# Mutating a nanobody against a nucleotidyl transferase domain

The target is a polymerase nucleotidyl transferase domain-containing protein from Gammaproteobacteria.

Target: MADTSPIRDSSGNAILLPSLAEVERMLRRNLWSKRKYTILAAHVVGSVAKGTATPDSDIDIALVIPKVRGKSSLKVTEGYHSRFSFDHQMPHFHGRRIDIQFFYEESRVLDTYSKLPLQGES

Starting nanobody, numbered sequentially: QVQLVESGGGVVQAGGSLRLSCAASGSDFSRKHYAWYRQAPGNVRRLVAAIPVFFSDGNYEDSVRGRFTISRDNAENTVSLQMNSLKPEDTAIYYCNVLPDGGDDDGDEDSWGQGTQVTVSS

Every structure and change in binding here is predicted rather than measured.

## 1. R31->A/P52->V

Q: How does R31->A/P52->V affect binding strength?

A: Predicted binding weakens. The binder's R31 forms a salt bridge with target E78, and its P52 rests against target Y113. Losing the charge or the rigid proline could be responsible, but the mutant has no reliable pose and the two mutations are not separated.

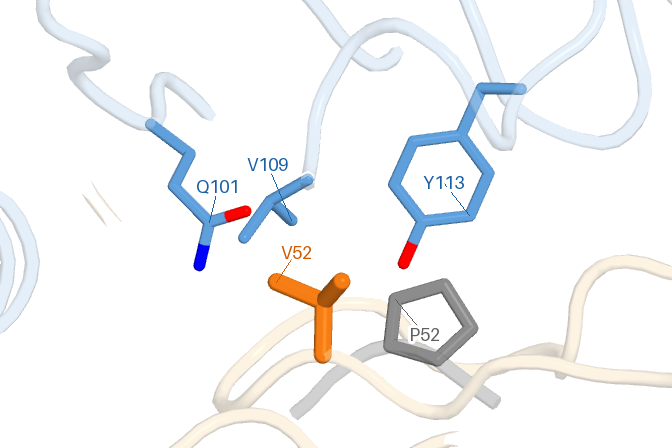
P52->V near target V109 and Y113, with the old side chain gray, the new one orange and target residues blue. Dashes in these pictures mark polar contacts in a single prediction; the text follows the consensus of the predictions, so the two can differ.

## 2. D101->Q

Q: Would dropping D101->Q from the panel mean missing a better binder?

A: No, predicted binding declines. In CDR3, D101 hydrogen-bonds to target S73 and the backbone of S73 and L74. The mutant's placement is uncertain, but a longer, neutral glutamine probably suits this helix start less well than aspartate.

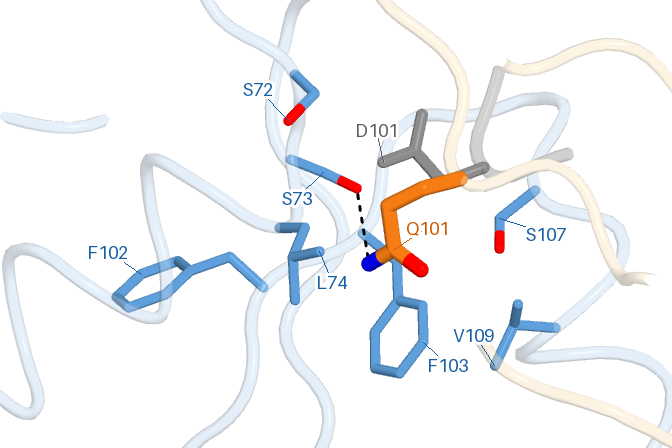
D101->Q beside target S72, S73 and L74.

## 3. L99->N

Q: If built, would L99->N beat the best design so far?

A: Probably not; it is predicted to fall far short. The binder's L99 lies against target R108 and V109. No dependable pose emerges, though polar asparagine is likely a poor substitute for that hydrophobic contact.

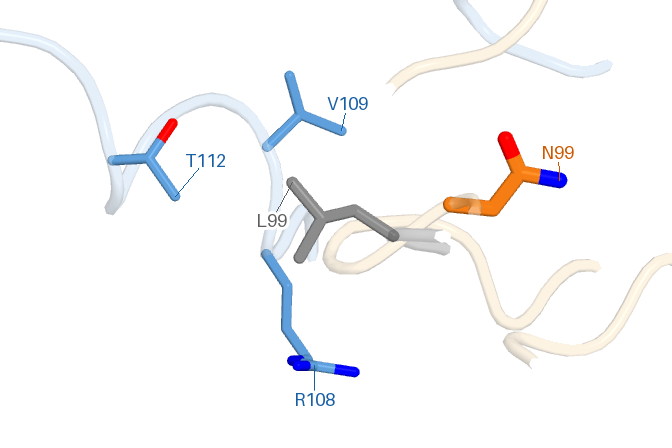
L99->N overlaid on the earlier design's pose, near target R108, V109 and T112.

## 4. G102->K

Q: Does G102->K compromise recognition of the target?

A: Yes, severely, in the prediction. The backbone of binder G102 hydrogen-bonds to target K67. Lysine could restrict the loop or repel K67, but the model cannot place the mutant with confidence.

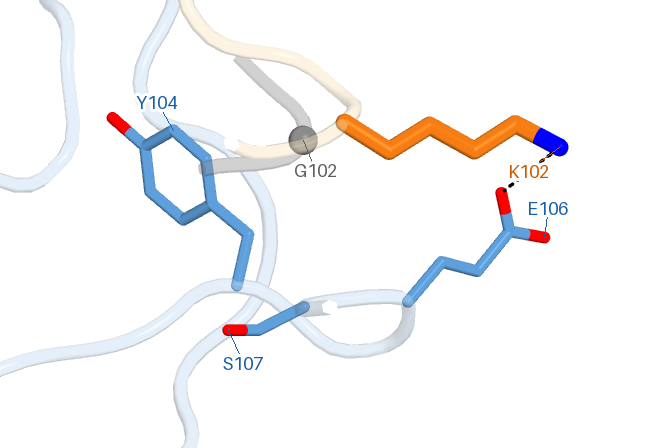
G102->K near target Y104, E106 and S107.

## 5. G102->Y

Q: What does G102->Y do to binding strength?

A: Predicted binding decreases. The pose is again uncertain, leaving the fate of the bond to target K67 unknown. Since a neutral side chain also hurts, this position probably needs glycine's small size or flexibility.

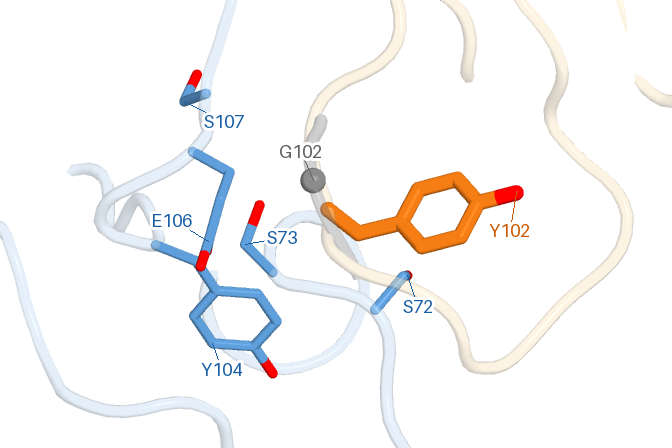
G102->Y near target S72, S73 and Y104.

## 6. A50->Y/F55->D

Q: Would skipping A50->Y/F55->D mean missing a better binder?

A: No, predicted binding drops sharply, with no trustworthy pose. The binder's A50 touches target T112, while its F55 contacts target V45, D60, Q101 and Y113. Tyrosine might crowd T112, or aspartate might repel D60; neither can be singled out.

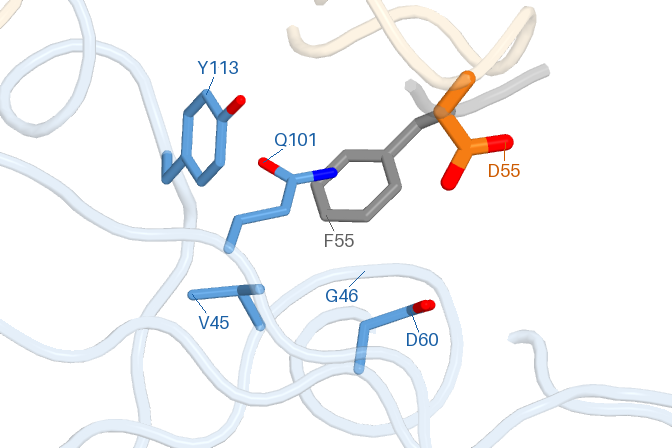
F55->D overlaid on the earlier design's pose, near target V45, D60, Q101 and Y113.

## 7. D57->E

Q: Would a D57->E mutant outdo the best design so far?

A: Probably not; they are predicted to be even. The binder's D57 only grazes target K50, whereas the longer glutamate forms a salt bridge with it. That bond apparently adds little, and D57 stays.

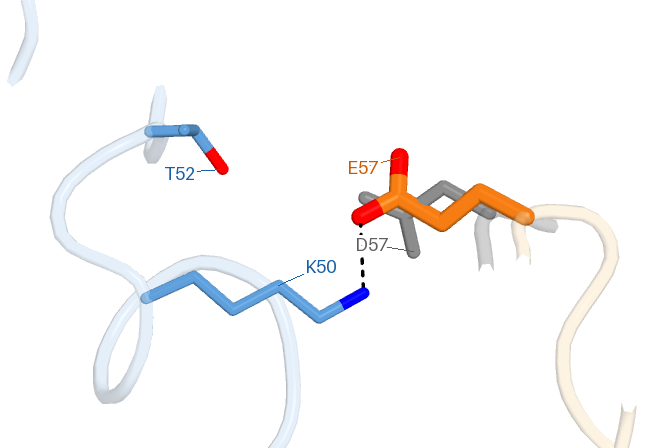
D57->E near target K50 and T52.

## 8. G103->E

Q: Does G103->E impair recognition of the target?

A: Yes, predicted recognition suffers greatly. The binder's G103 just brushes target K71 and Y104, and the mutant lacks a credible pose. Such light contacts don't explain the loss; glycine may matter for the shape of CDR3.

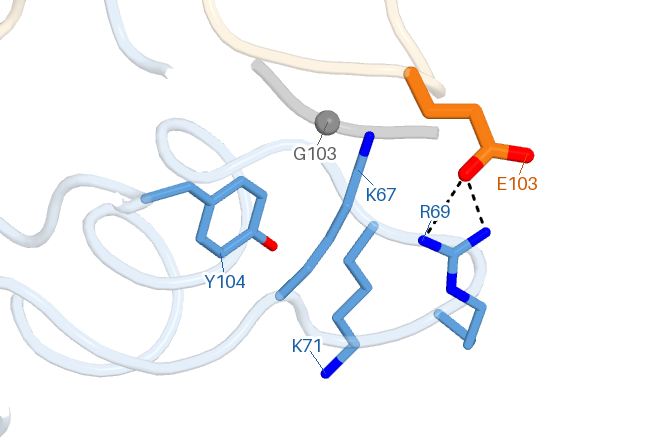
G103->E near target K67, K71 and Y104.

## 9. N59->H

Q: What is the impact of N59->H on binding?

A: Predicted binding weakens. Histidine keeps the binder's packing and hydrogen bond at target T112 but loses asparagine's bond to target K50. Binder D105 also slips off target G70. The smaller amide seems the better fit.

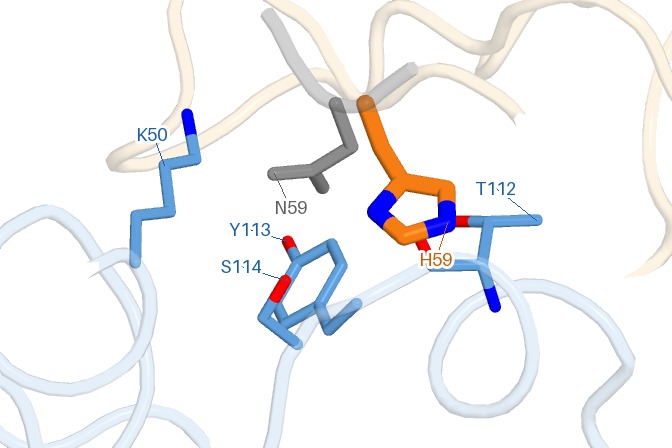
N59->H beside target K50 and T112.

## 10. F55->E

Q: Would leaving out F55->E mean missing a better binder?

A: Yes, keep it; it is predicted to bind far better and becomes the best design so far. Glutamate gives up phenylalanine's contacts with target V45 and D60, still touches Y113, and adds a salt bridge to K50 and a hydrogen bond to Q101. Binder P52 also gains contact with target V109. This partly polar patch seems ill-suited to an aromatic ring.

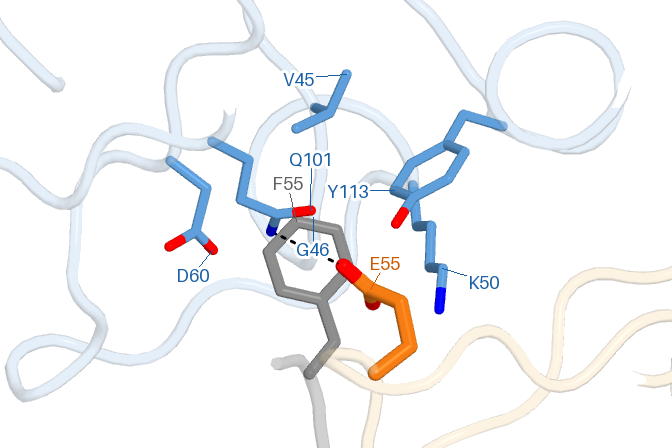
F55->E among target K50, D60, Q101 and Y113.

## 11. E55->S

Q: If built, would E55->S beat the best design so far?

A: Probably not; the prediction is a tie, so E55 stays. Serine loses glutamate's contacts with target K50, Q101 and Y113 and makes no lasting ones of its own. The previous gain therefore probably owes more to removing phenylalanine than to adding a salt bridge.

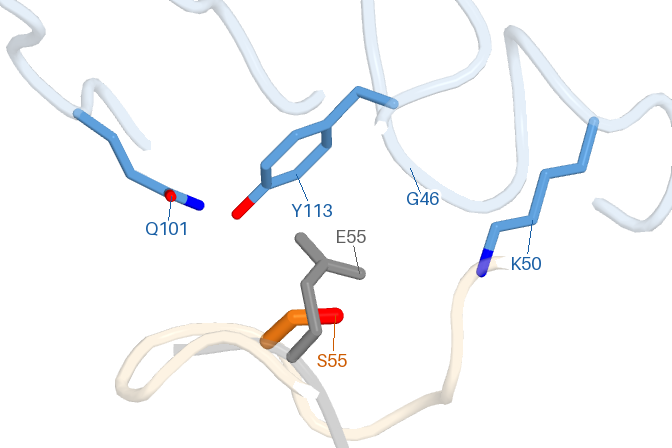
E55->S near target K50, Q101 and Y113.

## 12. F54->L/P100->S

Q: Does F54->L/P100->S compromise recognition of the target?

A: No, predicted recognition improves, and both mutations are carried forward. Leucine keeps phenylalanine's contacts with target L74, T77 and Q101 but not H81. Serine preserves the backbone hydrogen bond to target R108 without proline's packing there. Binder D110 now packs against R108, while binder N59 loses its bond to the backbone of target T112. Either mutation, or both, could supply the gain.

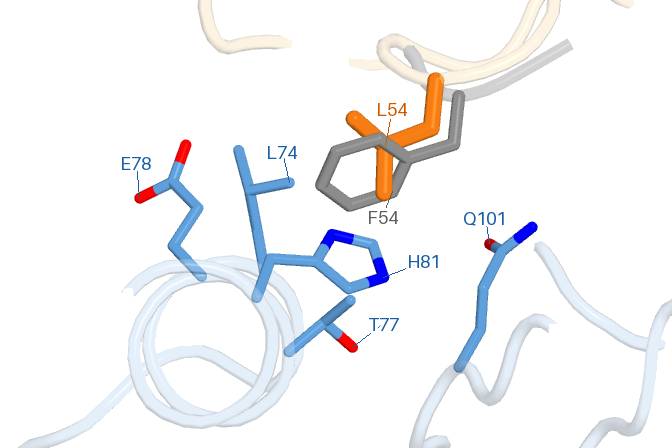
F54->L beside target L74, T77, H81 and Q101.

## 13. S100->D

Q: How does S100->D change binding strength?

A: Predicted binding falls steeply. Aspartate loses the backbone bond to target R108 and only skims V109. Binder N97 also lets go of R108, and binder contacts with target V109 and T112 thin out. New CDR2 bonds to target G46 and K50 apparently cannot compensate.

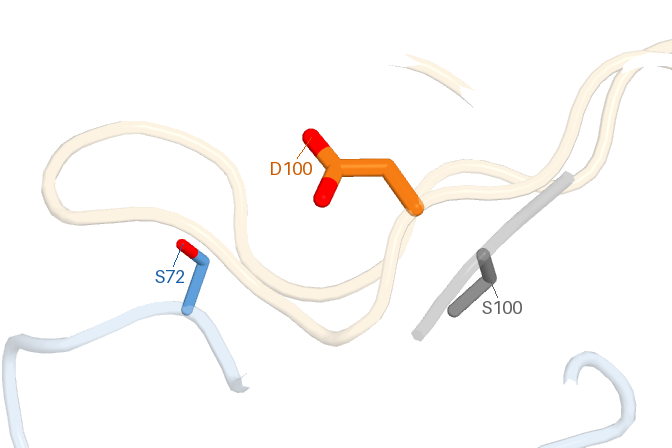
S100->D near target S72.

## 14. H33->Y

Q: Would dropping H33->Y mean missing a better binder?

A: No, predicted binding declines. Tyrosine touches target V109 as histidine does, but binder P52 loses V109, and binder N59 and L99 lose contacts with target T112. Binder E55 also ends up near the like-charged target D60. The larger ring may nudge its neighbors out of place.

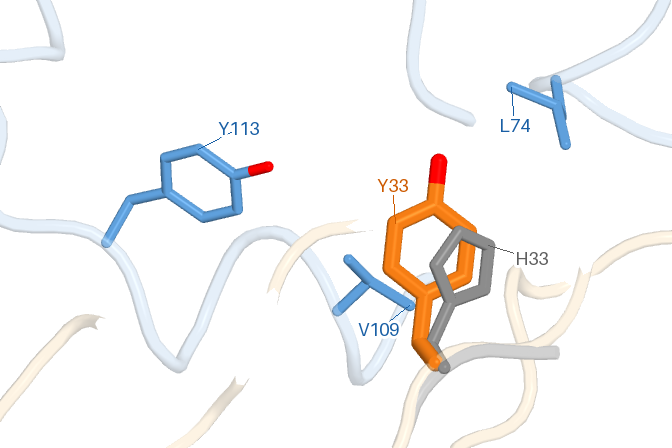
H33->Y near target L74, V109 and Y113.

## 15. G58->Y/L99->M

Q: Would a G58->Y/L99->M mutant outperform the best design so far?

A: Probably not; it is predicted to be much weaker. Binder position 58 goes from grazing target K50 to bonding with it through the backbone. Methionine keeps leucine's contacts with target V109 and T112 but not R108, and binder S100 loses its R108 bond too. That loosened grip is a plausible cause, though neither mutation is tested alone.

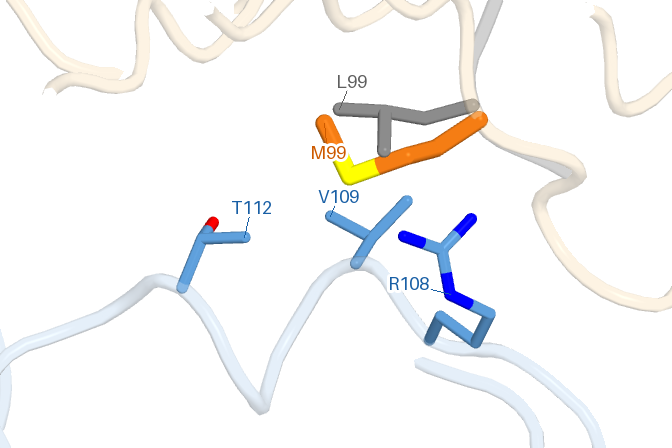
L99->M beside target R108, V109 and T112.

## 16. G103->E

Q: Does G103->E compromise recognition now that E55, L54 and S100 are in the binder?

A: Yes, the predicted loss is again large. Where glycine barely reaches target Y104, glutamate contacts target K71 and hydrogen-bonds to the S72 backbone, and binder D104 gains a salt bridge to target K67. But binder Y37 and N97 both lose their bonds to target R108, which likely outweighs these gains.

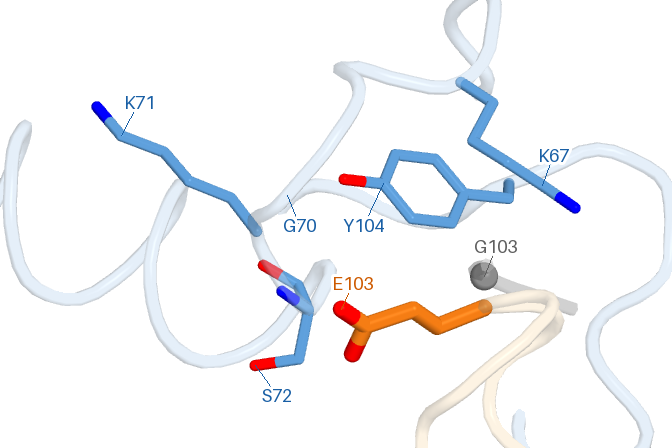
G103->E near target K67, K71 and S72.

## What this target wants

The best design overall carries F54->L/F55->E/P100->S and is predicted to bind far better than the start.

Final sequence: QVQLVESGGGVVQAGGSLRLSCAASGSDFSRKHYAWYRQAPGNVRRLVAAIPVLESDGNYEDSVRGRFTISRDNAENTVSLQMNSLKPEDTAIYYCNVLSDGGDDDGDEDSWGQGTQVTVSS

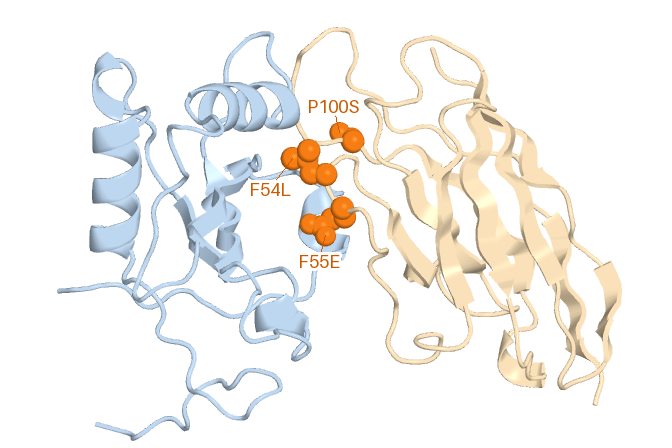
The final complex, with the target pale blue, the binder pale orange and the changed side chains as orange spheres.

The predictions favor a binder that surrounds target R108, with hydrogen bonds from Y37, N97 and the backbone of position 100, a salt bridge from D110, and packing from L99. Several of the largest losses coincide with broken R108 contacts.

Against target V109, T112 and Y113, the favored binder keeps H33, L47, A50, P52, N59 and L99. Its V53 and L54 offer hydrophobic contact to target L74, and its R31 pairs with target E78. Position 55 does better with glutamate or serine than with phenylalanine.

In CDR3, the predictions favor aspartate at 101 for target S73, and glycines at 102 and 103. They argue against aspartate at 100, asparagine at 99 and larger rings at 33 or 59. An extra salt bridge is no assurance of better predicted binding, especially when the hold on R108 loosens.